# Fitting an antibody to a LytTR-type domain

How can an antibody cover a surface where greasy side chains, charged groups and exposed backbone lie together? Burying the first is favorable, but the others need partners to replace the water they lose. This is the problem posed by our target, an HTH LytTR-type domain-containing protein from Oenococcus oeni. All structures here are computer models, and all binding outcomes are predicted from them, not measured.

Target: MKISFLSNNRLSENEVIVQVTAHDYSDNVNQLIAYIEEYKHFDQIISINVGNAIKFINQDSLVAIEVYGDELRFFSEKTAYTTRGRLYKTLEKLDRRFVQIARGTVININYLQSLEAGFSGNMTAIMKNDRKINVSRRYLINLKERLGL

Starting antibody Fv: VH: EVQLLESGGGVVQPGGSLRLSCAASGFTFSTHIMNWVRQAPGRGLEWVSAIDLKDGPTYYADSVKGRFTISRDNSKNTLYLQMNSLRAEDTAVYYCAKLFSLIVKQGQLRPSTYWGQGTLVTVSS VL: DIVMTQSPLSLPVTPGEPASISCRSSQSVDLDDVFILLDWYLQKPGQSPQLLIYLASKRASGVPDRFSGSGSGTDFTLKISRVEAEDVGVYYCMQLLQLPYTFGQGTRLEIK

The two are predicted to dock like this:
Amino acid sequence: MKISFLSNNRLSENEVIVQVTAHDYSDNVNQLIAYIEEYKHFDQIISINVGNAIKFINQDSLVAIEVYGDELRFFSEKTAYTTRGRLYKTLEKLDRRFVQIARGTVININYLQSLEAGFSGNMTAIMKNDRKINVSRRYLINLKERLGL
Amino acid sequence: EVQLLESGGGVVQPGGSLRLSCAASGFTFSTHIMNWVRQAPGRGLEWVSAIDLKDGPTYYADSVKGRFTISRDNSKNTLYLQMNSLRAEDTAVYYCAKLFSLIVKQGQLRPSTYWGQGTLVTVSS
Amino acid sequence: DIVMTQSPLSLPVTPGEPASISCRSSQSVDLDDVFILLDWYLQKPGQSPQLLIYLASKRASGVPDRFSGSGSGTDFTLKISRVEAEDVGVYYCMQLLQLPYTFGQGTRLEIK
């Protein structure tokens, strides 16, 4: 097994990418991935499939996840990752900081700066990276439950 | 500490123009909706105008639409109200306000609502 | 436009006694059953308005617990359990569900 470190200043300070590349997805690869996911220092890591590679992404660096057709886009502060998948399955892997705020949108509440009243009977989430996301009425209860209203 | 400081009020004749300013500090100005609210002497509060975050859309009460223009300079943390074709009924104290906003602080939502001290505009012949 | 109607408009109170102010909206100000976009303000003499209650029932930071808000839909109440001299001023309800944002007429609270 070969291990290398690559510095990438385009990543945020808390963002770490671990790429496992192998001939096939074997039992040994599965055990390695499980060990990486159980590492306490990176215990907030999730895995996603990007092409033929598995990428490990720290949940602390994720701002939002959005549905685009049959794809999910994972937004960090500086970059985005795209994978095929279902939002509800991805949400099951995430801890309690991630809240669904629309049918196709999940946010990390640690990146939520404020909730603003909209102008037409709606609520808008302002993220710390200046991203503006409308909150669907159906999902307002999720914000109340997570943020103690 | 959040502060909103209005200026530019004064006495002006009907049909005249006046520009109000509001200097903001203590919060990230460009990411918040800002409002003007007025209060005629001895009267209640009336919302006048709002501007969305950054350089977003502007909105006006029917009583001022077409005569007043709200704007912001995010590099100077300053909100403006250009008032043209002033009428006697525009006589009021004008407040710069950051209205309904729930900010996240220590994992909880807290209100972030602030009003300036107001500036008096008098329209008289 | 959502019309906000307060009663009473004038409220003389003896210190230490309770006070109650009603606010009625012409249509619901509930965004959903979760968020009720109704504020209460106090404007003390010579001052700008200050937030007392947000989301119909939540006290703003630093507001004494003698102030309480209640209600939903179209009917709202602000209660002061024991009025103190510093509570003098004009009380406004305000809806923030939709533009134009609108205020009640104000309730002037005075000490007898």

Numbering is sequential along each chain, not by antibody convention. Binder residues are marked heavy or light, and each mutant builds on the incumbent, the best design so far.

## Heavy T31N

Heavy T31, in CDR-H1, hydrogen-bonds to target Q113. Does the antibody bind better with asparagine here?

Prediction: No, about the same. Asparagine keeps that bond, adds another to target D130 and touches target I126. The extra bonding may only repay the cost of shedding water. The incumbent stays.

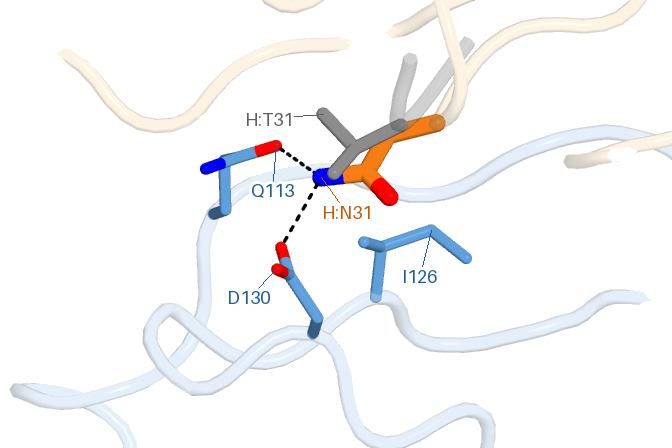
Heavy T31N beside target Q113, I126 and D130, with the old side chain gray, the new one orange and target residues blue. These views use one predicted model apiece and draw its polar contacts as dashes; the description keeps to bonds found in a majority of the models.

## Heavy L102T

Heavy L102, in CDR-H3, pairs its backbone with that of target L115. What verdict describes the binding effect of threonine here?

Prediction: Decline, and a large one, so leucine stays. The mutant cannot be placed reliably on the target. Threonine has the same backbone groups, so leucine's side chain may help position the loop.

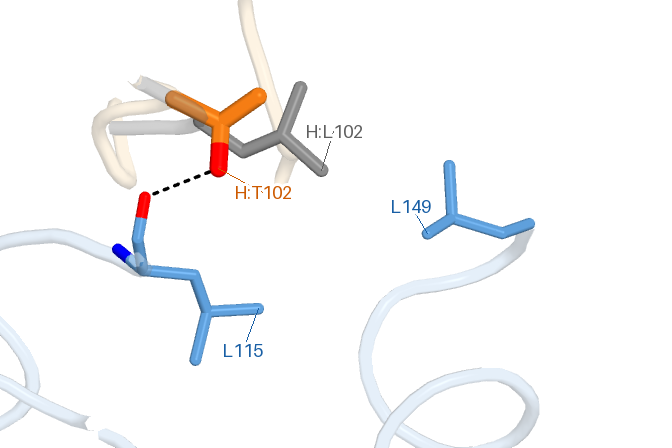
Heavy L102T with target L115 and L149.

## Heavy L102S

Serine now replaces the same leucine, the backbone partner of target L115. Would you keep this mutant or drop it?

Prediction: Drop it; binding suffers greatly. Again no dependable bound arrangement emerges. Both small polar replacements fare badly, suggesting that this position needs nonpolar bulk.

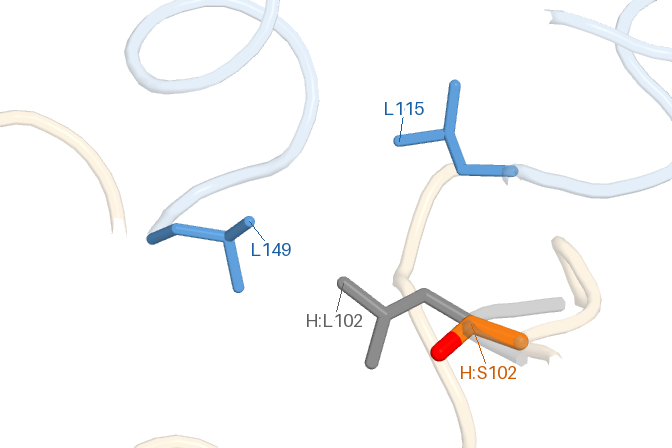
Heavy L102S with target L115 and L149.

## Heavy I33T + heavy L109V

Heavy I33, in CDR-H1, rests against target F119, while heavy L109, in CDR-H3, meets target L115, L147 and L149. Claim: threonine and valine, respectively, make a better binder. Agree or disagree?

Prediction: Agree, it binds better and becomes the incumbent. Threonine still meets target F119, and valine keeps target L147 and L149 but leaves L115. Light L55 also loses target L149. Smaller side chains may let the loops settle more comfortably, though neither change can be credited alone.

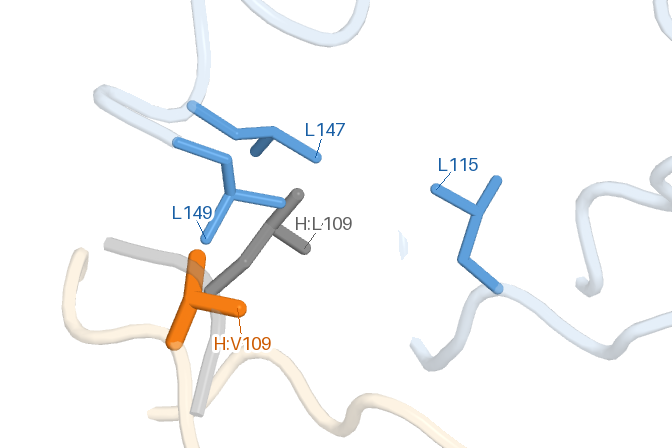
Heavy L109V with target L115, L147 and L149.

## Heavy F100R + heavy S101T + light L97M

In CDR-H3, heavy F100 lies against target E116, A117 and M123, and heavy S101 hydrogen-bonds to target E116. Light L97, in CDR-L3, shares a backbone hydrogen bond with target G121. Does the antibody bind better with these changes?

Prediction: No, worse, and the incumbent stays. Arginine retains only target A117, threonine preserves its bond, and methionine merely grazes target S120 and G121. Heavy T33 replaces heavy H32 in bonding to target E116. Lost aromatic packing is a plausible cause, but this mutant does not isolate it.

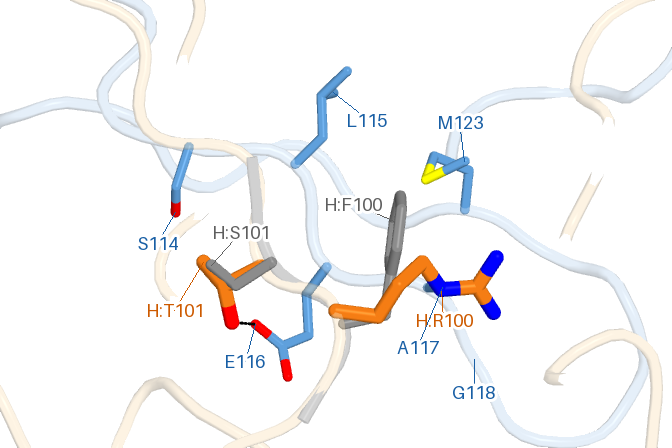
Heavy F100R + heavy S101T with target S114 through G118 and M123.

## Light L99P

Light L99, in CDR-L3, touches target F119. What is the binding consequence of proline here?

Prediction: None, so leucine stays. Proline also touches target F119, although light L97 loses its backbone bond to target G121. Either nonpolar side chain seems adequate beside the ring.

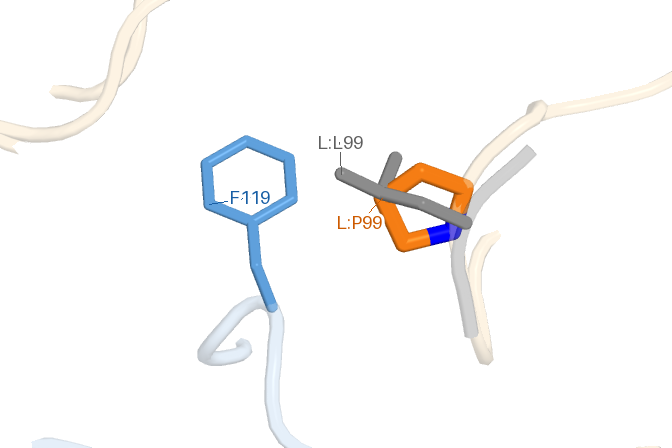
Light L99P with target F119.

## Heavy V104I + light D32I

Heavy V104, in CDR-H3, contacts target L112 and Q113, pairing with the latter's backbone. Light D32, in CDR-L1, forms a salt bridge with target R137. With isoleucine at both positions, would you keep the mutant or drop it?

Prediction: Either way; binding hardly shifts, and the incumbent stays. Heavy I104 keeps the backbone bond and touches target L112 and S114. Light I32 meets target R137 without a salt bridge, and heavy F100 loses target E116. The changes may be individually neutral or may cancel.

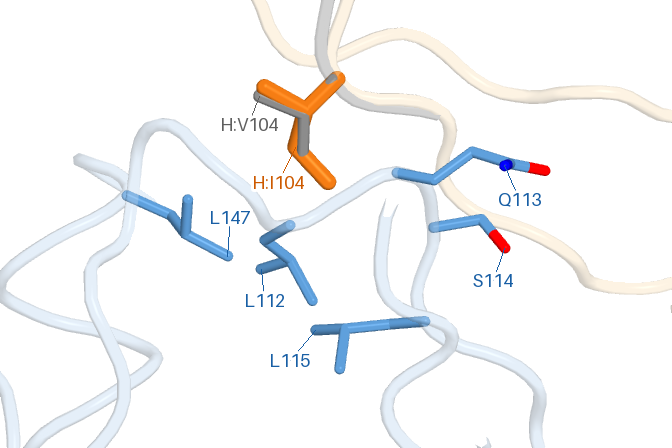
Heavy V104I with target L112 through L115 and L147.

## Heavy V104H

Histidine now replaces heavy V104, the neighbor of target L112 and Q113. Claim: this mutant binds better than the incumbent. Agree or disagree?

Prediction: Disagree; it is about equal, so valine stays. Histidine hydrogen-bonds to the backbone of target I109 and L112 and touches target L112 and L147. The backbone pairing with target Q113 persists and may matter more than side-chain identity.

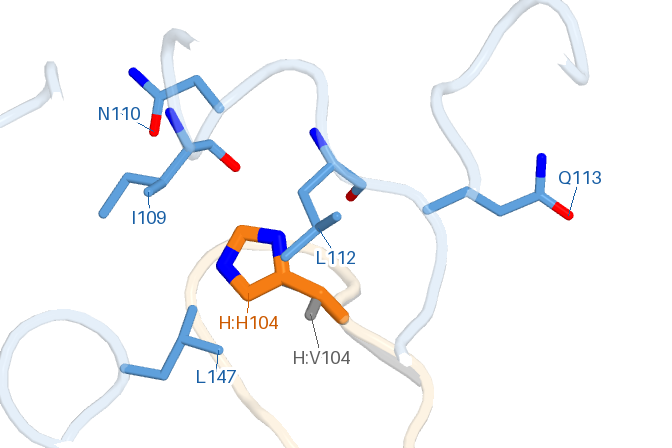
Heavy V104H with target I109, N110, L112, Q113 and L147.

## Light D32A

Light D32 both leans on target R137 and pairs with its charge. Does the antibody bind better with alanine here?

Prediction: Yes, better, making this the incumbent. Alanine still touches target R137, but the salt bridge goes, as does heavy F100's contact with target E116. These contacts do not explain the gain. Perhaps aspartate costs more to dehydrate than the bridge repays, while isoleucine's bulk or its companion change masked that benefit earlier.

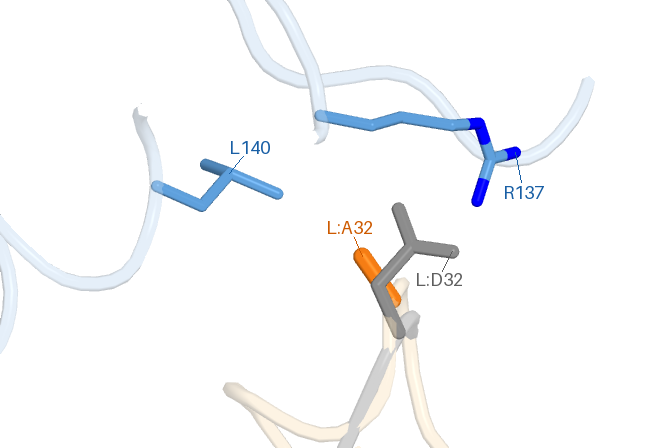
Light D32A with target R137 and L140.

## Light F35L

Light F35, in CDR-L1, nestles among target M123, L140, K144 and L149. Which verdict captures leucine's effect on binding?

Prediction: None, and phenylalanine stays. Leucine loses target M123 but keeps the rest, while heavy L102 and light L55 gain contact with target L149. Neighbors may be compensating for the missing ring.

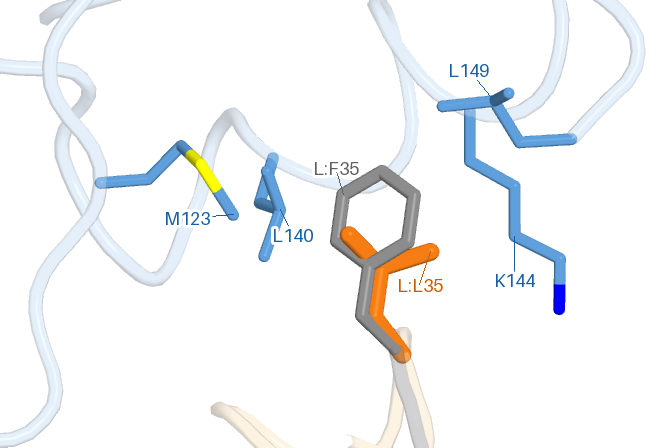
Light F35L with target M123, L140, K144 and L149.

## Heavy H32K + heavy S101G + heavy V104I

Heavy H32, in CDR-H1, and heavy S101 both hydrogen-bond to target E116. Heavy V104 touches target L112 and pairs with the backbone of target Q113. Would you keep this mutant or drop it?

Prediction: Keep it; binding improves, giving a new incumbent. Those bonds to target E116 vanish, but heavy K32 lies against it and the unchanged heavy K98 gains a salt bridge to it. Glycine only brushes the target, heavy L102 settles against target L115, and isoleucine adds target S114. Glycine may let the loop readjust while positive charge complements the glutamate, but the contributions cannot be separated.

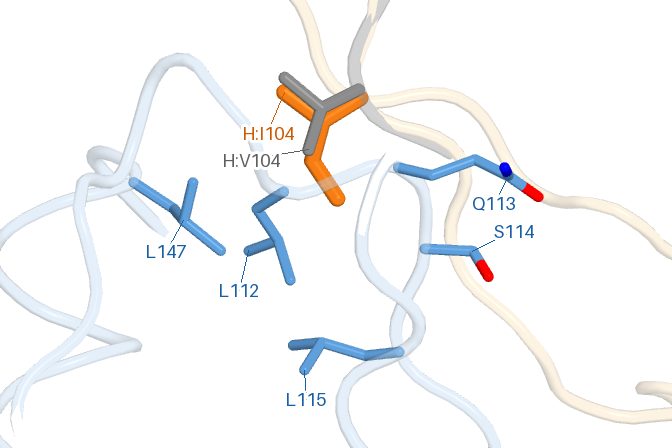
Heavy V104I with target L112 through L115 and L147.

## Heavy D52N + heavy K54L + heavy F100E

In CDR-H2, heavy D52 touches target F119, and heavy K54 sits against the similarly charged target K132. Heavy F100 covers target A117 and M123. Claim: this mutant outbinds the incumbent. Agree or disagree?

Prediction: Disagree; it binds worse and is dropped. Asparagine and leucine keep their neighbors, the like-charge pairing disappears, and light L55 and light K58 reach target L149. Glutamate, however, leaves target A117 and M123 for F119. Uncovering that nonpolar patch may outweigh any gains, though the cause is not isolated.

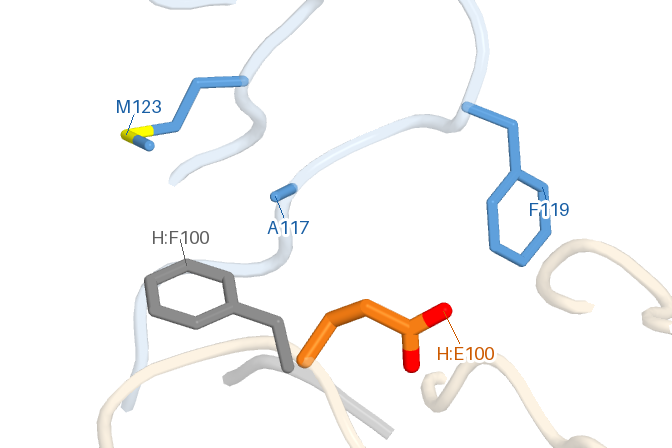
Heavy F100E with target A117, F119 and M123.

## Heavy D55R + heavy Q108K

Neither heavy D55, in CDR-H2, nor heavy Q108, in CDR-H3, consistently touches the target. Does the antibody bind better with positive charges here?

Prediction: No, about the same, so the incumbent stays. Neither new side chain finds a lasting target partner, which probably explains the indifference.

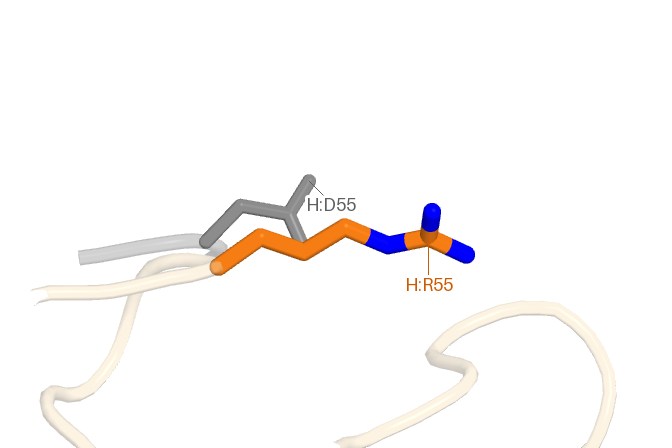
Heavy D55R, with no target residue near enough to draw.

## Heavy R110T

Heavy R110, in CDR-H3, has no persistent target contact. What effect does threonine have on binding?

Prediction: None, and arginine stays. Threonine is equally unengaged, so this charge seems to matter little to the interface.

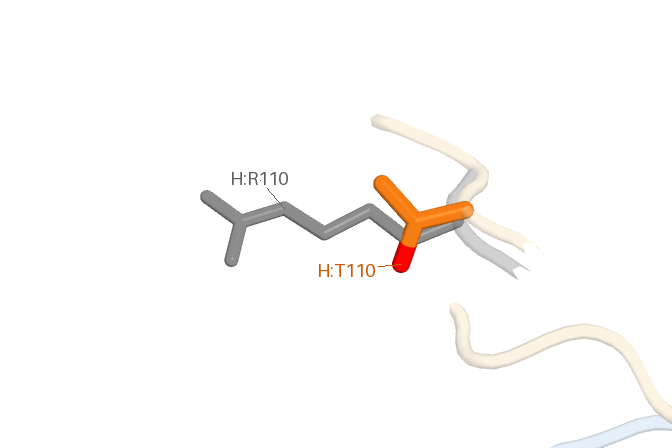
Heavy R110T, with no target residue near enough to draw.

## The resulting design

The best design carries heavy H32K + I33T + S101G + V104I + L109V together with light D32A. It is predicted to bind far better than the start, with moderate confidence in its modelled interface.

Final design: VH: EVQLLESGGGVVQPGGSLRLSCAASGFTFSTKTMNWVRQAPGRGLEWVSAIDLKDGPTYYADSVKGRFTISRDNSKNTLYLQMNSLRAEDTAVYYCAKLFGLIIKQGQVRPSTYWGQGTLVTVSS VL: DIVMTQSPLSLPVTPGEPASISCRSSQSVDLADVFILLDWYLQKPGQSPQLLIYLASKRASGVPDRFSGSGSGTDFTLKISRVEAEDVGVYYCMQLLQLPYTFGQGTRLEIK

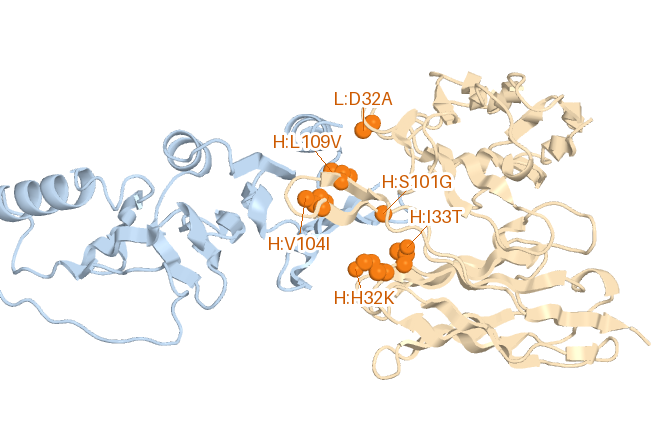
The whole final complex, with the target pale blue, the binder pale orange and side chains that differ from the start as orange spheres.

## What this target wants

The predictions favor a CDR-H3 that pairs its backbone with target L115 and Q113 through heavy positions 102 and 104. The former prefers leucine, while the latter tolerates valine, isoleucine or histidine.

They also favor nonpolar cover: heavy F100 over target A117 and M123, heavy V109 against target L147 and L149, and phenylalanine or leucine at light 35. Heavy T33, heavy Y59, light L99 and light Y101 help surround target F119.

Beside target R137, alanine at light 32 is preferred to a salt-bridging aspartate. Near target E116, heavy K32 and heavy G101 are favored as part of a combined change that brings heavy K98 into a salt bridge.

The models advise against small polar residues at heavy 102 and, less certainly, charged ones at heavy 100. They predict little benefit from extra hydrogen bonds alone or from altering charges away from the interface.